Target, the SUKH-3 immunity protein of a toxin-antitoxin system: MSRLAQHLARIDVLRVRAFPHQRTEEADVVSGPGYHLAELARSEGFWGDDGTARAGLGEEYEAECGALSTLLSARWGEPQLLGMGGALIRGTEGEEIPEPWRELSGTTPYVELWRAEERWIAVAVTQRGPELPLQLLAAVTVNDPP

Starting nanobody, numbered sequentially along the chain: EVQLVESGGGLVQPGGSLTLSCAASGSTTPFRLMAWYRQAPGKKRELVAGIDVSGYAFYMDSVKGRFTISRDNAKNSVYLQMNSLRAEDTAVYYCAAVEVAPSGSRKLYWGQGTLVTVSS

Modelled complex:
């Protein structure tokens, strides 16, 4: 099964999976009330990198995200581009921001967002710090974007 | 230590324009998010506009189309171009910056403020 087909299969499982009452972690999925947040792919870190490895892998991850976005768009229509800056600053001031939006707001400037029946689907290429791994994340949630 | 220093405040007539600047010192990397807040006498401080490290900007409704936020990551600075100013824009304007640690921990830094007065 191709990587892209595996990503879609993961999202399809999460679209129908019940949400736990408490935060739980599986190998590559964090779940909680109203949400699942899956790591579809992860790079190596960039320790000692002069920027070359990060730039190359960044392009690969953005291309993979774009391919996934195309397939999701074929099913659910064109995505909304949702900026995360508002959630970030509101959350930092102490407003309670529901997951997965709180986590996403700290790791990416924006997400691509679809409404899939009763659930939101969001995808993004994220990174917690310049020497830390890139991630391709997918969120499936009933929690409205903040 | 991180310090944010605003400049550019002053007295301006209604319909006029003003540019606010804020320079950050004490940080070696661009902040994840920089923003402008304002506080009018007797009111709570409110978010006016924000701009993330990638240049994606957002605004409160009452200033959309009149104010433009921008940033220069190399100088670790943020700017607010205010056009078509109104009396209700009179406030102390505060620069703010958000730092996000790899752990997910967030910290918000504040400047000391610059006064903007819009009056005939």
């Amino acid at each position: 099964m191709s990587r892209l087909a595996q990503h879609l299969a993961r999202i399809d499982v999460l679209r129908v999976r019940a949400f736990p009452h408490q935060r739980t972690e599986e190998a590559d999925v964090v779940s909680g009330p109203g949400y699942h947040l899956a790591e579809l792919a992860r790079s190596e870190g960039f320790w000692g990198d002069d920027g070359t490895a990060r730039a190359g892998l960044g392009e690969e991850y953005e291309a993979e995200c774009g391919a996934l976005s195309t397939l999701l768009s074929a099913r659910w229509g064109e995505p909304q581009l949702l900026g995360m800056g508002g959630a970030l600053i509101r959350g930092t001031e102490g407003e309670e921001i529901p997951e997965p939006w709180r986590e996403l707001s700290g790791t990416t400037p924006y997400v691509e967002l679809w409404r899939a029946e009763e659930r939101w689907i969001a995808v993004a290429v994220t990174q917690r710090g310049p020497e830390l791994p890139l991630q391709l994340l997918a969120a499936v949630t009933v929690n409205d974007p903040p | 230590e991180v310090q944010l220093v605003e400049s550019g405040g002053g007295l301006v007539q209604p319909g006029g324009s003003l540019t606010l600047s804020c320079a950050a010192s004490g940080s070696t990397t661009p902040f994840r998010l920089m923003a402008w807040y304002r506080q009018a006498p007797g009111k709570k401080r409110e978010l006016v506009a924000g701009i993330d490290v990638s240049g994606y900007a957002f605004y409160m409704d009452s200033v959309k189309g009149r104010f433009t936020i921008s940033r220069d990551n190399a100088k670790n600075s943020v700017y607010l171009q205010m056009n078509s100013l109104r009396a209700e824009d009179t406030a102390v304007y505060y620069c703010a910056a958000v730092e996000v640690a790899p752990s997910g921990s967030r910290k918000l830094y504040w400047g000391q403020g610059t006064l903007v007065t819009v009056s005939s």

All structures and effects on binding described here are computed, not measured in an experiment.

## Step 1: Val100Gln

Problem: Does Val100Gln give the nanobody better affinity than the starting design has?

Solution: No, predicted affinity is far poorer, so valine stays. In CDR3, Val100 rests against the target's Leu88 and Gly106, whereas the glutamine variant cannot be placed reliably on the target. A longer, polar side chain probably suits this nonpolar spot badly.

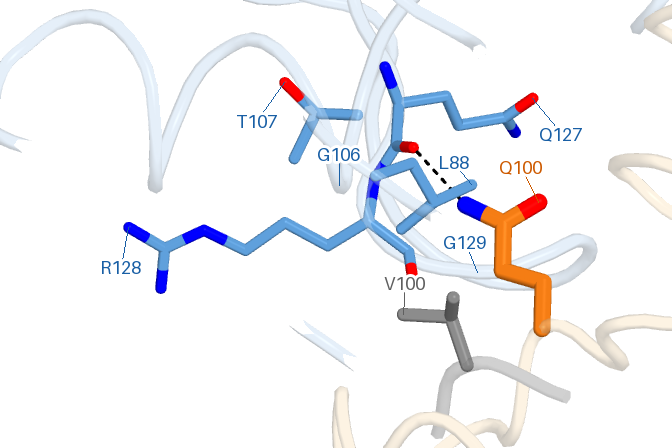
Val100Gln, with the old side chain gray, the new one orange and target residues, including Leu88, Gly106 and Arg128, blue. In every panel, a dashed line is a polar contact in that particular model; some don't hold up in repeat predictions, and the text doesn't count them.

## Step 2: Lys107Leu

Problem: What does Lys107Leu do to binding?

Solution: It leaves predicted binding about the same and is not kept. Either side chain at this CDR3 position only grazes the target's Thr92, so trading charge for hydrophobicity seems to matter little.

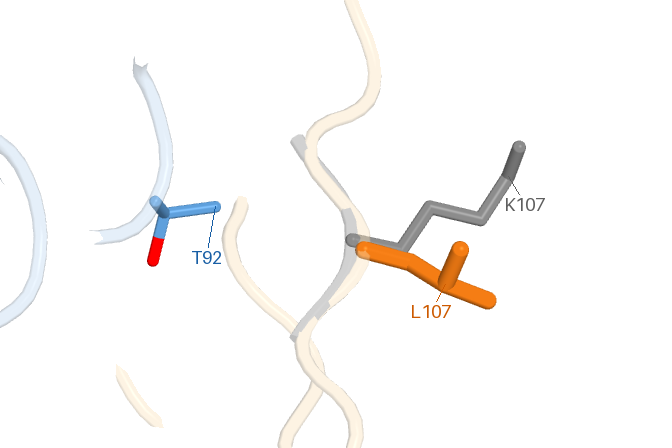
Lys107Leu beside the target's Thr92.

## Step 3: Leu108Ile

Problem: If I introduce Leu108Ile, does binding go down?

Solution: No, modelled binding holds steady, and leucine stays. Both side chains reach from CDR3 to the target's Ile89, but isoleucine exchanges contact with Glu93 for contact with Thr92, apparently an even trade.

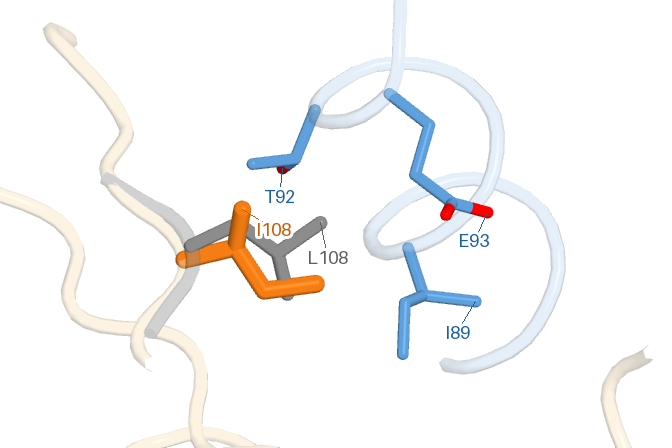
Leu108Ile with the target's Ile89, Thr92 and Glu93.

## Step 4: Asp52His

Problem: Does Asp52His give better affinity than the best design so far?

Solution: Yes, predicted affinity improves, and the mutation is carried forward. This CDR2 residue lies against the target's Pro109 before and after, so no new partner explains the gain. A histidine ring may cover the nonpolar proline better than a charged carboxylate, which is costly to shield from water.

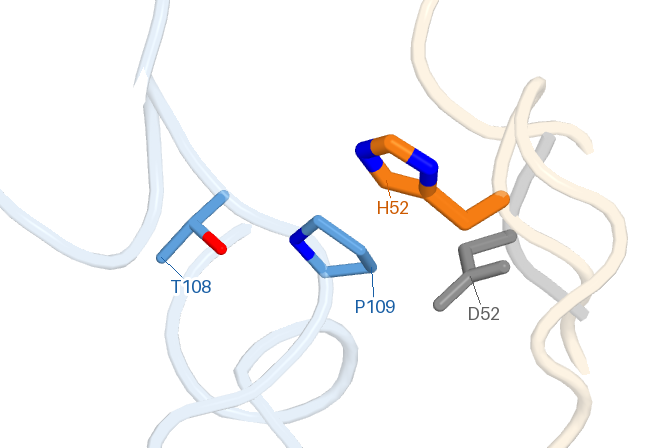
Asp52His next to the target's Thr108 and Pro109.

## Step 5: Arg106Asp

Problem: How does Arg106Asp affect binding?

Solution: It severely impairs predicted binding and is discarded. In CDR3, Arg106 lies along the target's Leu88 and Thr92 and hydrogen-bonds to the backbone of its Arg102. Aspartate would remove the like-charge pairing with that arginine, yet the variant has no dependable modelled position on the target. Arginine's reach and hydrogen bond probably outweigh any repulsion.

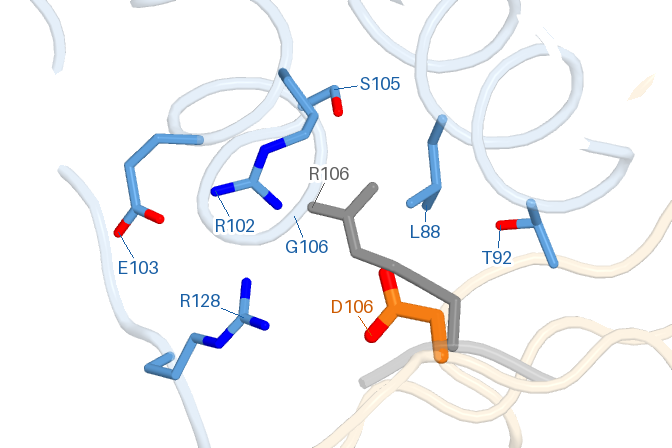
Arg106Asp among target residues including Leu88, Thr92 and Arg102.

## Step 6: Arg32Tyr

Problem: So if I introduce Arg32Tyr, does binding drop?

Solution: No, computed binding goes up, and Tyr32 joins His52 in the best design so far. In CDR1, Arg32 hydrogen-bonds to the backbone of the target's Gly106. Tyrosine bonds to the Thr108 backbone instead and settles against Leu88 and Gly106. This pairing of a ring with a polar tip seems to outweigh losses elsewhere: the binder's Tyr37 lets go of the target's Glu93, and its Tyr56 leaves the target's Gly83.

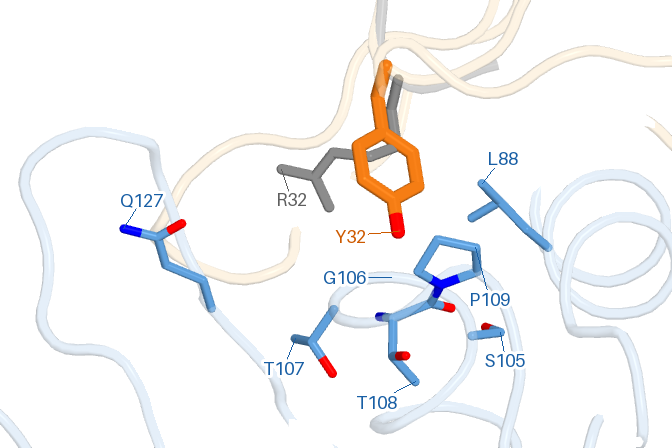
Arg32Tyr with target residues including Leu88, Gly106 and Thr108.

## Step 7: Ser54Gly

Problem: Does Ser54Gly raise affinity above that of the best design so far?

Solution: No, predicted affinity is about equal, so serine remains. Ser54 in CDR2 only brushes the target's Pro109, and glycine makes no lasting contact, so there appears to be little to lose.

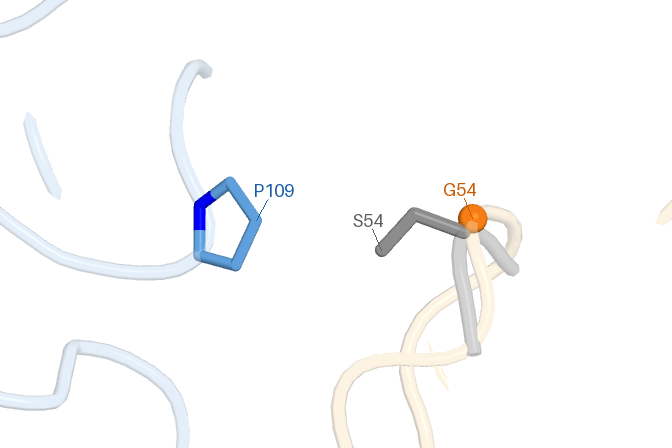
Ser54Gly near the target's Pro109.

## Step 8: Ala101Ser

Problem: Can you explain what Ala101Ser does to binding?

Solution: Modelled binding is essentially unchanged, and the mutation is left out. Both residues at this CDR3 position make only glancing contact with the target's Arg128. The binder's neighbouring Pro102 loses its backbone hydrogen bond to that arginine, with no evident cost.

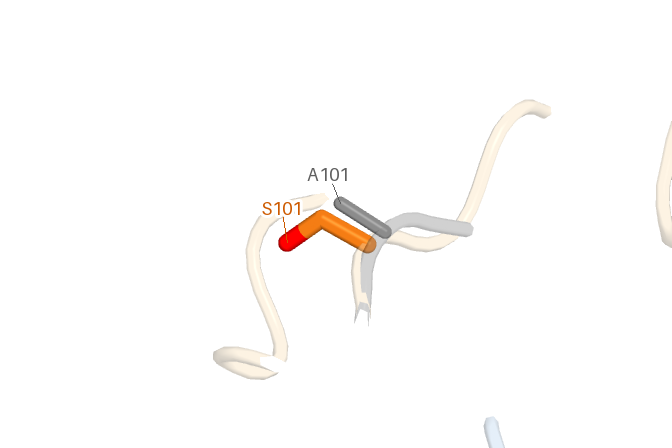
Ala101Ser, with no target residue near enough to be drawn.

## Step 9: Tyr56Met/Ala101Asp

Problem: If I introduce Tyr56Met/Ala101Asp, does binding go down?

Solution: Yes, predicted binding drops, and neither mutation is kept. Met56 in CDR2 meets the target's Pro109 and Tyr110 as tyrosine does, while Asp101 in CDR3, like alanine, hardly reaches the target's Arg128.

Elsewhere, the binder's Tyr32 gains a hydrogen bond to the target's Thr107 backbone, Tyr37 shifts from the target's Ile89 to Glu93, and the binder's Leu108 leaves that glutamate. These mixed changes do not explain the drop, and neither mutation can be blamed alone.

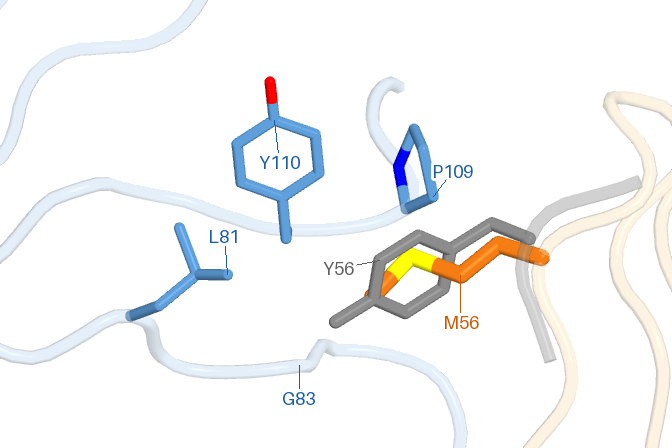
Tyr56Met with the target's Leu81, Gly83, Pro109 and Tyr110.

## Step 10: Tyr32Gly

Problem: Does Tyr32Gly give better affinity than the best design so far?

Solution: No, computed affinity is far poorer, so tyrosine stays. Glycine gives up the contacts with the target's Leu88 and Gly106 and the hydrogen bond to its Thr108 backbone. The binder's Arg106 also loses a hydrogen bond to the target's Ser105. The binder's Tyr37 and Tyr56 recover the contacts lost in step 6, but these apparently cannot replace the ring.

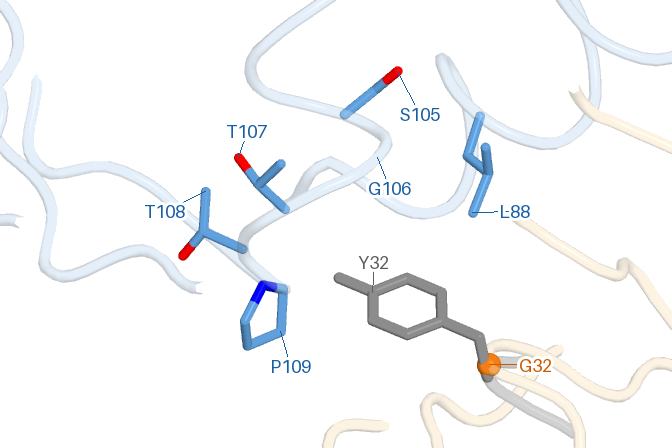
Tyr32Gly facing the target's Leu88 and Ser105 through Pro109.

## Step 11: Pro102Ser

Problem: What happens to binding with Pro102Ser?

Solution: Predicted binding stays about the same, and proline is retained. Pro102 in CDR3 touches the target's Leu132 and uses its backbone to hydrogen-bond to Arg128, while serine only skims these residues and Gly129. The binder's Leu33 picks up the target's Gly85, and its Leu47 loses the target's Ile89. As in step 8, the bond to Arg128 looks dispensable.

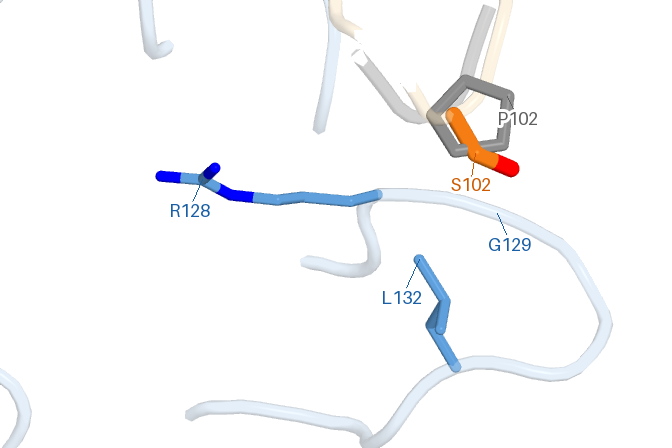
Pro102Ser beside the target's Arg128, Gly129 and Leu132.

## Step 12: Leu33Phe

Problem: Does binding fall if I introduce Leu33Phe?

Solution: Yes, modelled binding falls, and leucine stays. Phenylalanine keeps this CDR1 position against the target's Leu88 and Ile89 and adds Gly85. The binder's Tyr32 gains a hydrogen bond to the target's Thr107 backbone, but framework Leu47 parts from Ile89. The contacts give no clear cause, though the larger ring may fit this helix less comfortably.

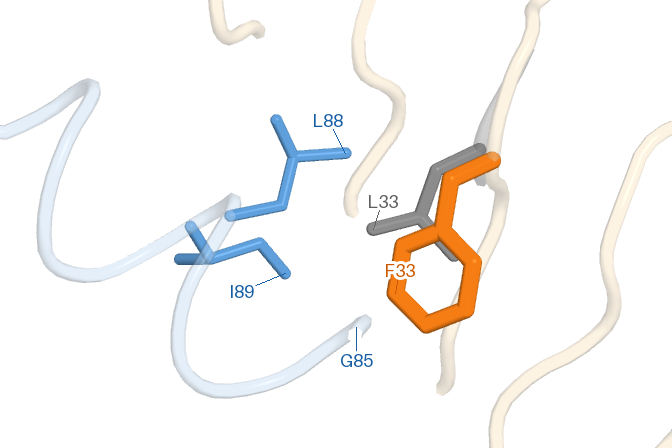
Leu33Phe against the target's Gly85, Leu88 and Ile89.

## Step 13: Ala57Pro/Val98Ile

Problem: Does Ala57Pro/Val98Ile improve on the affinity of the best design so far?

Solution: Yes, predicted affinity is better, and both mutations are carried forward. In CDR3, Val98 contacts only the target's Leu88, while isoleucine also reaches Ile89 and Thr92. Position 57 in CDR2 has no lasting target contact before or after.

The binder's Tyr32 gains hydrogen bonds to the backbone of the target's Ser105 and Thr107, and its Tyr37 bonds to Glu93 again. Meanwhile its Val100 and Leu108 lose touch with the target's Leu88 and Glu93, respectively. Fuller packing by isoleucine is a plausible cause, but proline may help by stiffening its loop, and their effects cannot be separated.

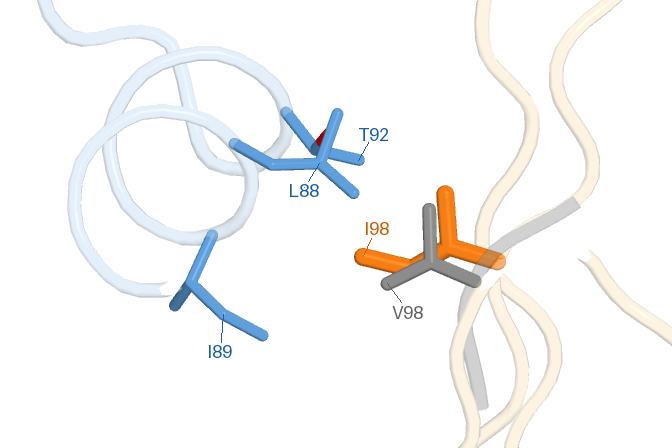
Val98Ile with the target's Leu88, Ile89 and Thr92.

## Step 14: His52Tyr

Problem: What does His52Tyr do to binding?

Solution: It greatly weakens predicted binding, so histidine stays. Tyrosine still rests on the target's Pro109 and adds a hydrogen bond to the Gly85 backbone, but the binder's Tyr32 loses its bonds to the target's Ser105 and Thr107. Histidine may be about the size this site accepts, with a larger ring disturbing the neighbouring contacts.

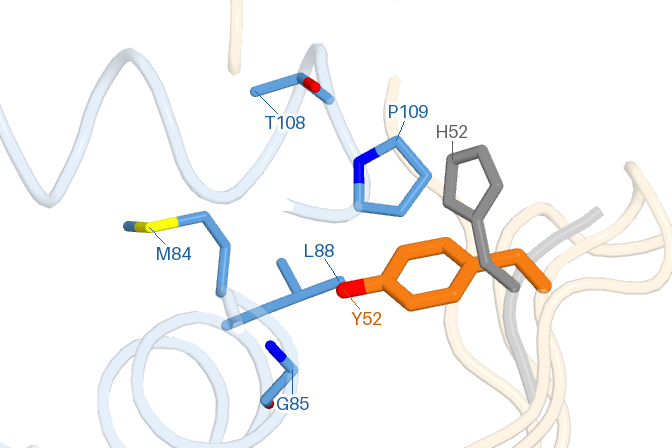
His52Tyr among target residues including Gly85, Leu88 and Pro109.

## Step 15: Ile98Thr

Problem: So if I introduce Ile98Thr, does binding go down?

Solution: Yes, computed binding drops sharply, and isoleucine is kept. Threonine holds on to the target's Leu88 but loses Ile89 and Thr92, and the binder's Tyr32 no longer lies against the target's Thr107. Added contacts from the binder's Phe58 and Val100 to the target's Gly86 and Leu88 do not compensate. Threonine is shorter and probably puts a hydroxyl where nonpolar surface is preferred.

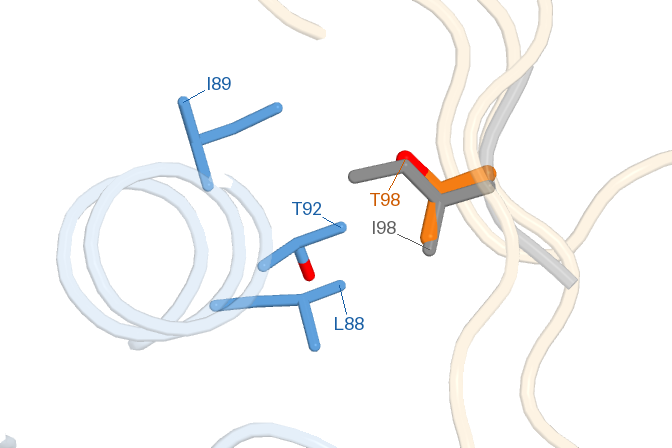
Ile98Thr beside the target's Leu88, Ile89 and Thr92.

## What the predictions favor

The best design overall comes from step 13 and carries Arg32Tyr/Asp52His/Ala57Pro/Val98Ile. It is predicted to bind far better than the starting nanobody, with a confidently modelled interface.

Final sequence: EVQLVESGGGLVQPGGSLTLSCAASGSTTPFYLMAWYRQAPGKKRELVAGIHVSGYPFYMDSVKGRFTISRDNAKNSVYLQMNSLRAEDTAVYYCAAIEVAPSGSRKLYWGQGTLVTVSS

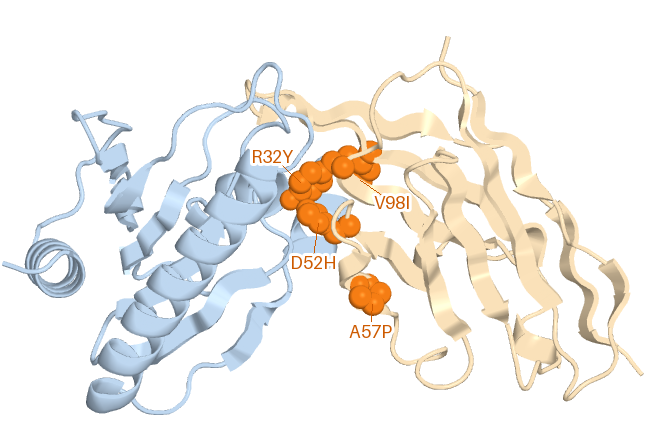
The whole final complex, with the target pale blue, the binder pale orange and the side chains changed by Arg32Tyr/Asp52His/Ala57Pro/Val98Ile as orange spheres.

The predictions favor a binder that covers the target's helical Leu88 and Ile89, and nearby Gly106, with aliphatic side chains: Leu33, Ile98 and Val100. Alongside these, they favor tyrosine at binder position 32 to combine packing with hydrogen bonds to the target's Ser105, Thr107 and Thr108 backbone. Position 52 does best with histidine's compact ring against the target's Pro109, and position 106 with arginine's long reach, despite the like charge nearby.

Binder positions 54, 101, 102, 107 and 108 tolerate the single mutations tried, without predicted gain. The changes to avoid are polar residues at 98 or 100, aspartate at 106, loss of the ring at 32, bulkier aromatics at 33 or 52, and the Tyr56Met/Ala101Asp pair.